# Reading a minibinder's interface with a winged helix protein

The starting design is a helical minibinder of 84 residues that lies against helices of its target, a winged helix DNA-binding protein from Lactobacillus. All structures and binding effects described here are predicted by computation, and none has been measured.

Target sequence: MLTEKKVELLRFLIKGSERESTSVFNSMLSTYGLTTNQAEVLLILFQSGPLSLKELGQLLICEKGSPSRLVQSLINKGFVDKLVNKKDRRKNVLSLTEKGKLLVPDINEASHRLNLFILQQIDDASSIDQLIKIFKTYLSQTDSGAKIKRRYPEEWK

Starting design: DKDFEDAVDYLSKNEELSEKQGEAAFKKALSLMREVHEKGSAKSLSPEERRLLRRAAFEWFIYFHFKGNKKFKKVVKDIYFLLA

Computed backbone of the complex, before any changes:
């Protein structure tokens, strides 16, 4: 029987799950001087770069204004380069430095290990498919849904 | 210290983690963790040994985090920090 109390529990389980995953990544990534959001920028640039700030913002799930601050921090740390377009600054292009590229394997390994841990908690693939279906429906017309579709176009289908 | 020895003892008896990582790699990772702890640095480890221990420490950190074992989580985090 579906009840409002069960839906409320689900919302808090989603919130808790995101919080605990972020806590794990922040703890592990702190040894590299990175937050989880900074690491996500590095991964996006590795996978899809070079990108303008606007294009990066279309992929990154974060609060408004954060892409610019995250990018500046990563430039200051020497992980991201900005190639200036002298004719139109909106066409400035962001890419990883060699120093930034060296971090990507470690970020991917941390993500991979968490994914394997989660996979080990699940008995069958149909459970994950059902969850994906529910969240795709829930998010499909939202800004976050649009960003996820852009990053995972094949998996969203 | 006692927290470190307790964490090593717990890990050494954990069949689930040993099976998932492979018994030989798991035992090697435990040996390397003890060496790093004893010496206070990872300087003696080869690049291959550092990669092995770092990957094991990722899995152990995640495991202890979701088991709620704050003491063992900290032990592994401190080792992981020495590998960076």
């Amino acid at each position: 029987m579906l009840t409002e109390k069960k839906v409320e529990l689900l919302r808090f389980l989603i919130k808790g799950s995101e919080r605990e995953s972020t806590s794990v990544f922040n703890s592990m990534l702190s040894t590299y001087g990175l937050t989880t959001n900074q690491a996500e920028v590095l991964l996006i640039l590795f996978q899809s770069g070079p990108l303008s700030l606007k294009e990066l913002g279309q992929l990154l799930i974060c609060e408004k204004g954060s892409p610019s601050r995250l990018v500046q921090s990563l430039i200051n740390k020497g992980f991201v380069d900005k190639l200036v377009n002298k004719k139109d600054r909106r066409k400035n292009v962001l890419s990883l430095t060699e120093k930034g590229k060296l971090l990507v394997p470690d970020i991917n390994e941390a993500s991979h290990r968490l994914n394997l841990f989660i996979l080990q908690q699940i008995d069958d693939a149909s459970s994950i498919d059902q969850l994906i279906k529910i969240f795709k429906t829930y998010l499909s017309q939202t800004d976050s849904g649009a960003k996820i579709k852009r990053r995972y176009p094949e998996e969203w289908k | 210290d006692k927290d470190f020895e307790d964490a090593v003892d717990y890990l050494s008896k954990n069949e689930e983690l040993s099976e998932k990582q492979g018994e030989a790699a798991f035992k090697k990772a435990l040996s390397l963790m003890r060496e790093v702890h004893e010496k206070g640095s990872a300087k003696s480890l080869s690049p291959e040994e550092r990669r092995l221990l770092r990957r094991a420490a990722f899995e152990w950190f995640i495991y202890f985090h979701f088991k709620g074992n704050k003491k063992f989580k900290k032990v592994v985090k401190d080792i992981y920090f020495l590998l960076a």

The binder's helix 4 supplies most of the interface. Its F58, F61, I62 and F66 cover a largely nonpolar surface that includes target V24, M28, A110, L114 and F117. Binder R55 forms a salt bridge with target E109, and binder H65 hydrogen-bonds to target E20. Helix 5 rests against target M28 and T31, while helix 2 reaches target Q120.

Each step makes one or more replacements in the running best, initially this design.

## K77L/Y80L

What happens when leucines take the place of a lysine and a tyrosine on helix 5? K77L/Y80L is predicted to be beneficial and becomes the running best.

Binder K77 only grazes target S27, and L77 grazes S27 and T31. Binder Y80 rests on target M28 and T31, which L80 merely brushes. Elsewhere, binder I62 gains contact with target M28, binder R54 meets target D106, and binder K20 hydrogen-bonds to target Q120. The pair may let the other helices settle more closely, though neither replacement can be credited alone.

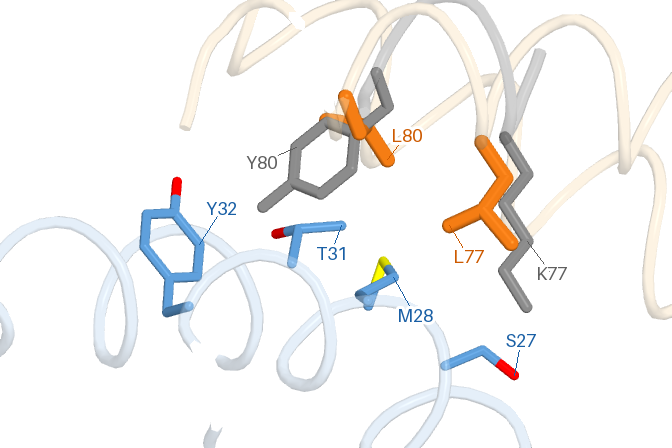
K77L/Y80L near target S27, M28, T31 and Y32, with old side chains gray, new ones orange and target residues blue. These views use one predicted model apiece and draw its polar contacts as dashes; a bond that most other predictions lack is treated as absent in the text.

## R55E/F61W

How does helix 4 respond to a reversed charge and a larger ring? R55E/F61W is predicted to be strongly deleterious.

In the running best, binder R55 pairs with target E109, and binder F61 covers target V24, S27 and M28. The variant cannot be placed reliably on the target. Glutamate may repel E109, or tryptophan may crowd the interface, but this step cannot separate those effects.

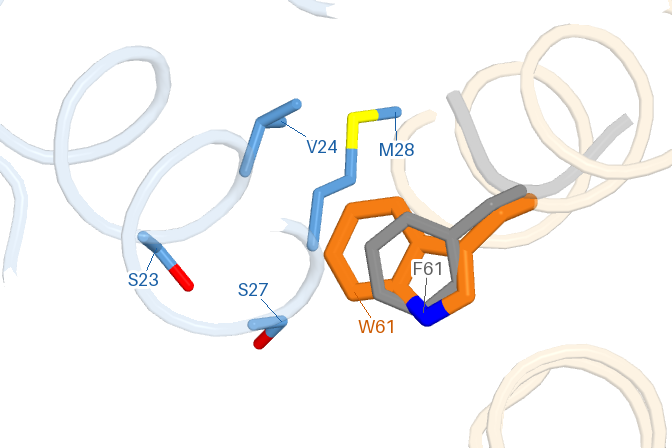
F61W beside target S23, V24, S27 and M28.

## I62E

What does a glutamate do at position 62 of helix 4? The prediction for I62E is strongly deleterious.

Binder I62 nestles among target M28, R113, L114 and F117, whereas the variant has no dependable binding arrangement. Despite the nearby arginine, this patch is mostly nonpolar, so burying a carboxylate probably costs too much in lost contact with water.

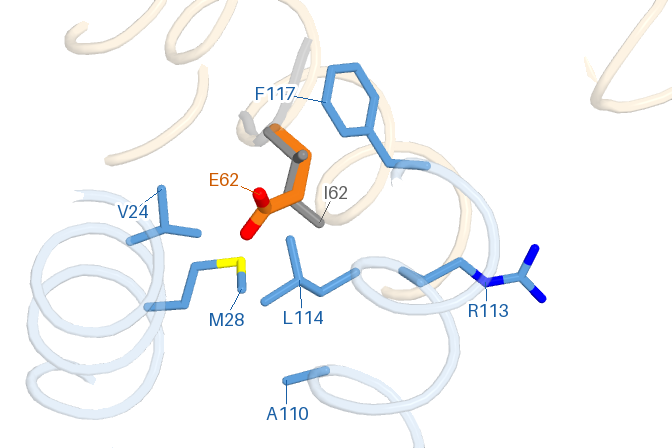
I62E, laid onto the earlier design's pose, among target M28, R113, L114 and F117.

## F58I/F81Y

What if one phenylalanine becomes isoleucine and another tyrosine? F58I/F81Y is predicted to be neutral, so the running best stands.

On helix 4, I58 keeps the ring's partners, target M28, E109, A110 and R113. On helix 5, Y81 stays against target S30 and T31 and adds a hydrogen bond to S30. Other contacts shift both ways: binder E59 gains packing against target R113, for example, while binder I62 loses target M28. The gains and losses may cancel.

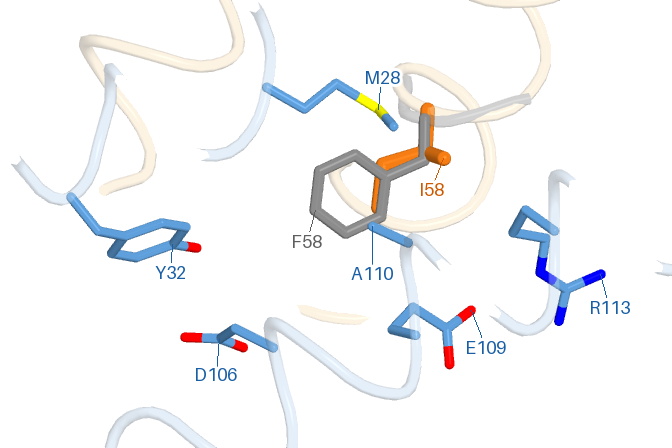
F58I facing target M28, E109, A110 and R113.

## F81I

Does it matter whether position 81 is aromatic? F81I comes out neutral in the prediction and is not carried forward.

Binder F81 lies against target S30 and T31, while isoleucine keeps only T31. A smaller nonpolar side chain appears sufficient here.

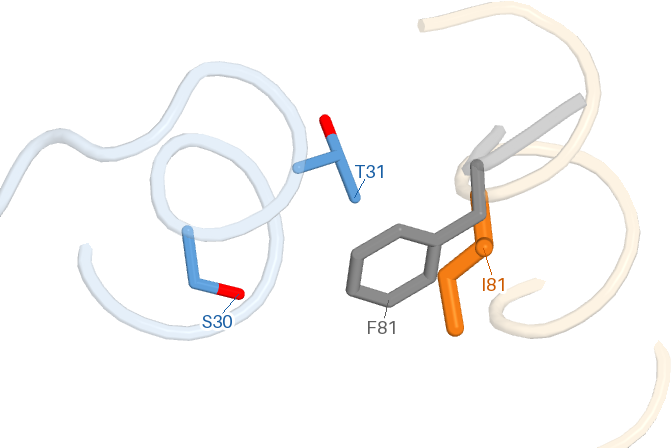
F81I next to target S30 and T31.

## A84T

What does threonine do in the loop at the binder's C terminus? A84T is predicted to be neutral, and alanine stays.

Both side chains touch target T31 and Y32. Threonine adds a hydrogen bond to the T31 backbone, while binder R55 loses its packing against target R113. The new bond may bring little because it replaces bonds to water.

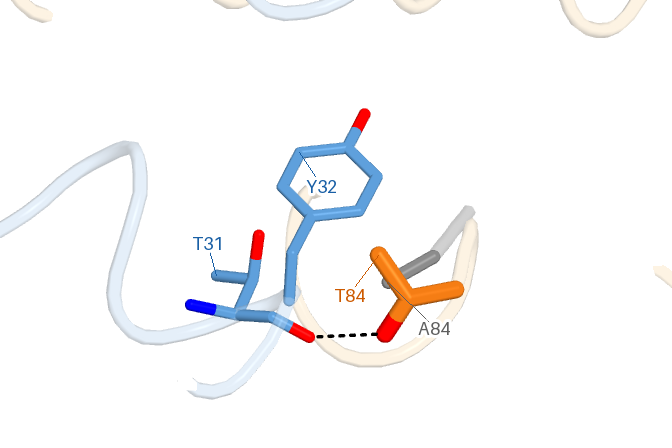
A84T alongside target T31 and Y32.

## R54W/I62D

How do a tryptophan and an aspartate fare together on helix 4? R54W/I62D has a strongly deleterious predicted effect.

Binder R54 ordinarily hydrogen-bonds to target Y32 and forms a salt bridge with target D106, while binder I62 occupies the patch around target L114 and F117. No convincing complex emerges for the variant. An acid at 62 is a likely culprit, given I62E, but losing the arginine may contribute.

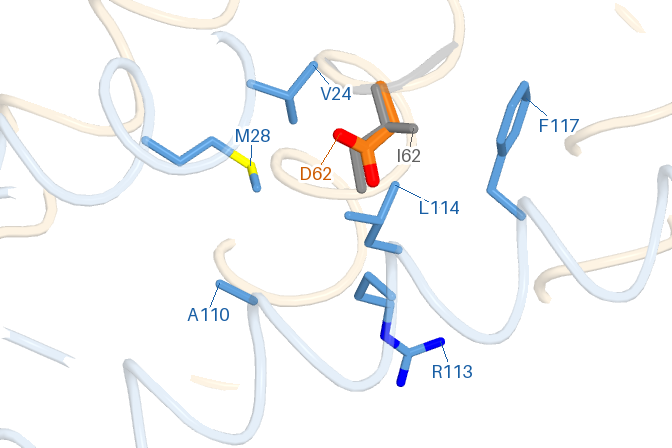
I62D, superimposed on the earlier design's pose, near target M28, R113, L114 and F117.

## F66V/F81K

What follows when valine and lysine replace phenylalanines on helices 4 and 5? F66V/F81K is predicted to be strongly deleterious.

Binder F66 spans target E20, V24 and F117, and binder F81 meets target S30 and T31. With both replaced, the binder's position is uncertain. Valine may be too short to span its patch, and lysine may suit 81 less well than isoleucine does; either could account for the result.

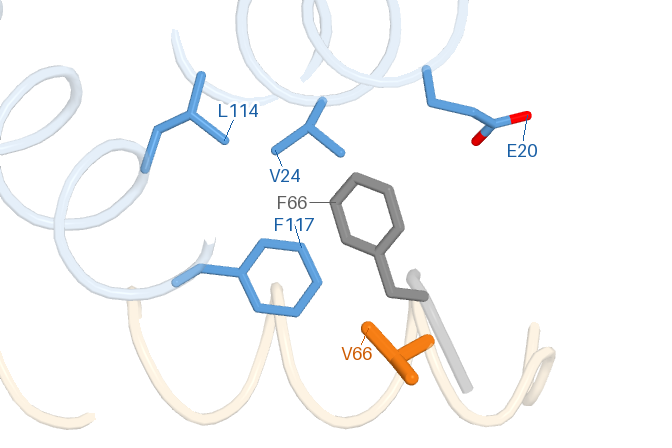
F66V with target E20, V24, L114 and F117.

## H65Q

Is glutamine interchangeable with histidine on helix 4? H65Q is strongly deleterious, according to the prediction.

Binder H65 hydrogen-bonds to target E20 and leans on target V24, but the variant has no trustworthy docked structure. Glutamine can also donate hydrogen bonds, which suggests that the ring's shape, or the way it aims its bond, matters.

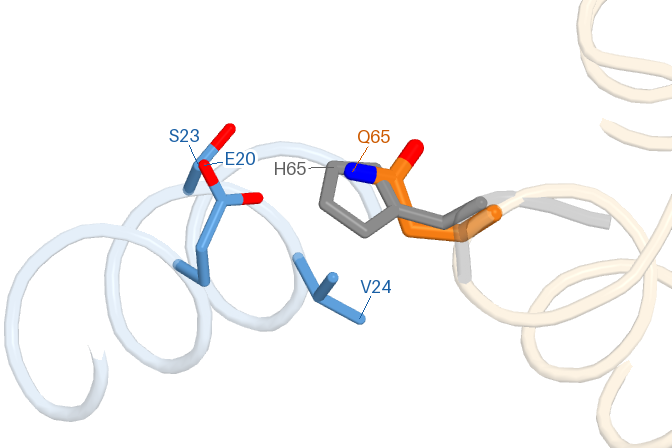
H65Q near target E20, S23 and V24.

## R54W

What does tryptophan at 54 do by itself? R54W is predicted to be deleterious, though less so than when paired with I62D.

The arginine's bonds to target Y32 and D106 give way to packing against target M28, E109 and A110. Among other shifts, binder F61 and I62 both lose M28. The bulky ring seems to sacrifice useful polar bonds while competing for a surface its neighbors already cover.

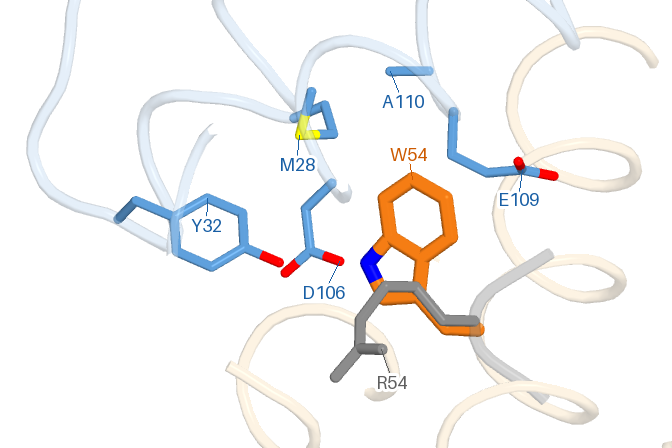
R54W amid target M28, Y32, D106, E109 and A110.

## F61Q

What comes of a polar side chain at position 61 of helix 4? The predicted effect of F61Q is neutral, and the running best keeps phenylalanine.

The ring touches target V24, S27 and M28, whereas glutamine retains only M28. Binder H65 gains a hydrogen bond to the backbone of target E20, while binder F66 and F81 lose target V24 and S30, respectively. The ring appears dispensable, perhaps because the new bond offsets the lost packing.

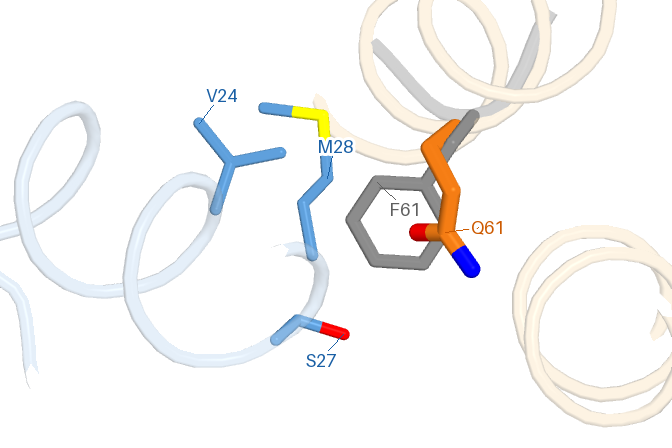
F61Q opposite target V24, S27 and M28.

## L77S

How does serine compare with leucine at position 77 of helix 5? L77S is predicted to be strongly deleterious.

Binder L77 only skims target S27 and T31. Serine makes no lasting contact, and binder F81 loses target S30. These small changes do not explain so large an effect. Leucine may instead support the binder's own structure, since it favors helices more than serine does.

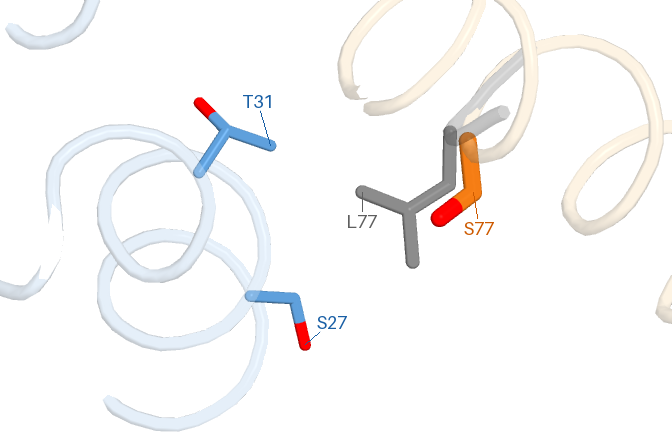
L77S near target S27 and T31.

## K20F/S31R

What happens with phenylalanine on helix 2 and arginine on helix 3? K20F/S31R is predicted to be beneficial, and both replacements enter the running best.

Binder K20 touches and hydrogen-bonds to target Q120. Phenylalanine gives up the bond but lies against both Q120 and target L116, plausibly burying more nonpolar surface. Binder position 31 makes no persistent target contact as either serine or arginine. The contacts point toward F20, but neither replacement is tested alone.

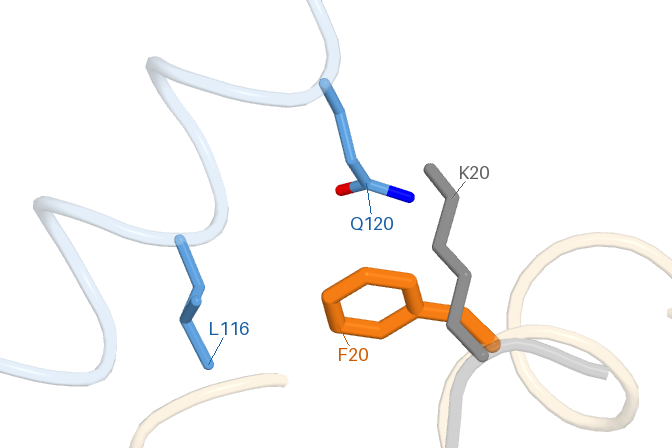
K20F beside target L116 and Q120.

## I62M/F66M

How do methionines serve at these nonpolar positions on helix 4? For I62M/F66M, the prediction is strongly deleterious.

Together, binder I62 and F66 cover target E20, V24, M28, R113, L114 and F117. The variant's placement is unresolved. Methionine is nonpolar but flexible, so the branched shape at 62, the flat ring at 66, or both may be needed.

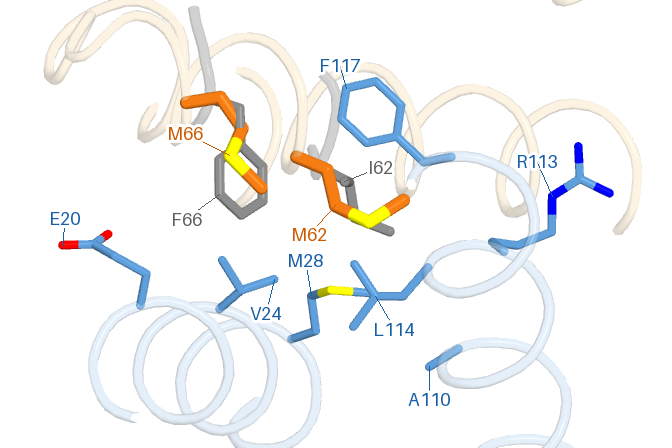
I62M/F66M among target E20, V24, M28, R113, L114 and F117.

## R55K/F58P

What is the effect of lysine and proline a turn apart on helix 4? R55K/F58P is predicted to be strongly deleterious.

Position 55 loses its salt bridge with target E109, and position 58 loses target M28, E109 and A110, leaving both against target R113 alone. Binder R54 also loses its hydrogen bond to target Y32 and its packing against D106. Proline, which lacks a backbone NH, may distort the helix, although lysine's share is unknown.

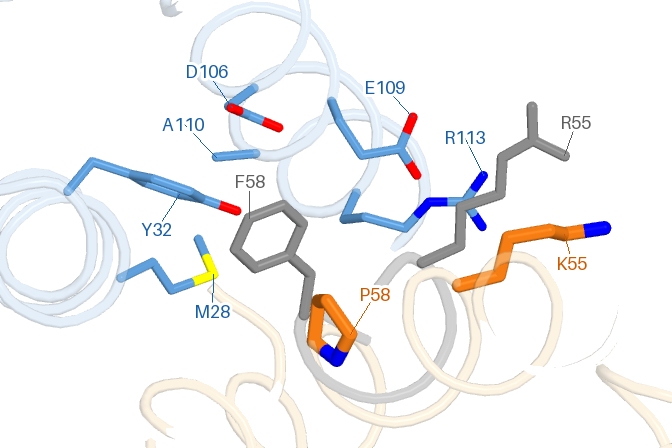
R55K/F58P with target M28, Y32, D106, E109, A110 and R113.

## E59D

Does shortening an acidic side chain on helix 4 make a difference? E59D is predicted to be beneficial and joins the running best.

Glutamate and aspartate both form a salt bridge with target R113, so the contacts do not explain the gain. Possibly the shorter side chain gives up less freedom of movement to hold the same partner.

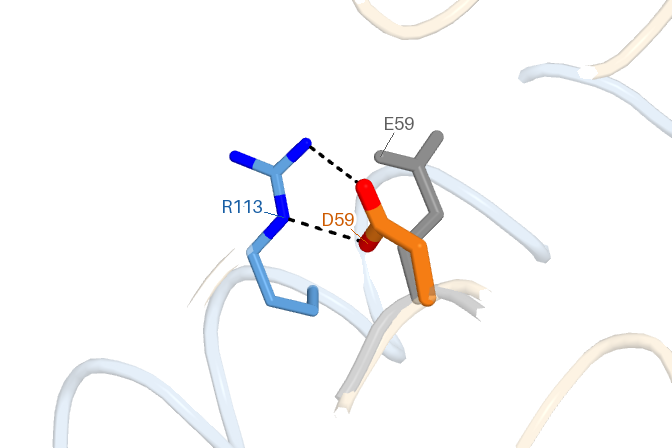
E59D facing target R113.

## L77T/A84F

What results from threonine on helix 5 and phenylalanine at the C terminus? L77T/A84F is strongly deleterious in the prediction and is not kept.

Binder F84 reaches target Y32 as well as T31, which is alanine's partner in the running best. Binder T77, however, loses leucine's light contact with target S27 and T31. Binder R54 stops packing against target D106, and binder F81 leaves target S30. The resemblance to L77S suggests that a small polar residue at 77 is the problem, though F84 may contribute.

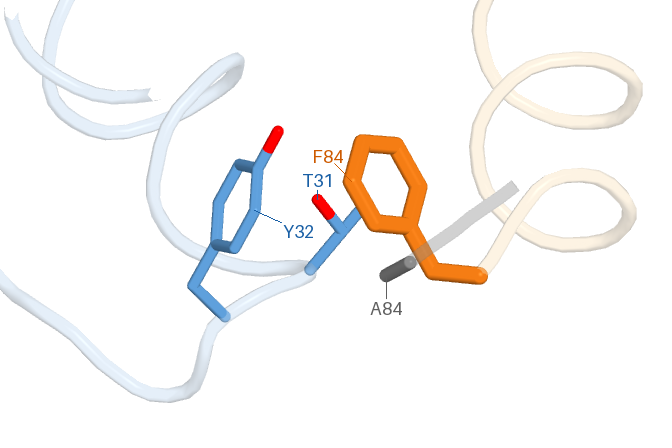
A84F beside target T31 and Y32.

## K20F/S31R/E59D/K77L/Y80L

The best design overall carries these five replacements, which together are predicted to be strongly beneficial relative to the start. Its interface is modelled with confidence.

Final design: DKDFEDAVDYLSKNEELSEFQGEAAFKKALRLMREVHEKGSAKSLSPEERRLLRRAAFDWFIYFHFKGNKKFKKVVLDILFLLA

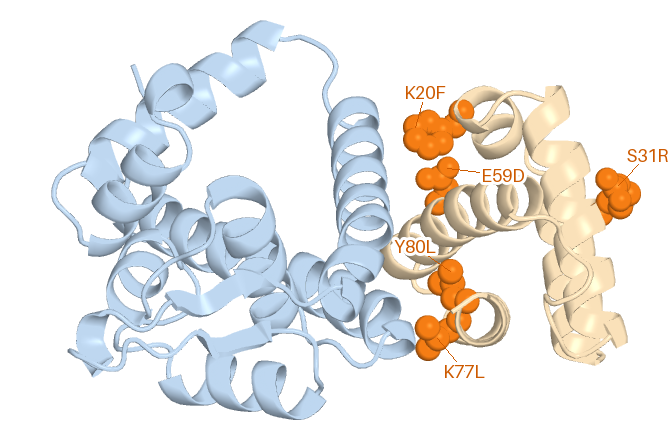
The whole final complex, with the target pale blue, the binder pale orange and side chains that differ from the start as orange spheres.

## What this target wants from a binder

The predictions favor a helix that lays well-fitting nonpolar side chains over target V24, M28, A110, L114 and F117. Binder I62 and F66 appear central, although 66 is only changed alongside other positions. Position 58 accepts isoleucine, at least together with F81Y. There is also latitude at 61, which tolerates glutamine, and at 81, which tolerates isoleucine.

Around that core, the favored design matches polar partners: binder H65 with target E20, binder R54 with target Y32 and D106, binder R55 with target E109, and binder D59 with target R113. On the other helices, the predictions favor leucines at 77 and 80, and F20 against target L116 and Q120 in combination with binder R31.

They argue against an acid at 62, glutamine at 65, tryptophan at 54 and a small polar residue at 77, even though that position hardly meets the target. R55E/F61W, F66V/F81K, I62M/F66M and R55K/F58P are disfavored as pairs, which suggests preserving the charge pairing, side-chain shapes and regular backbone of helix 4.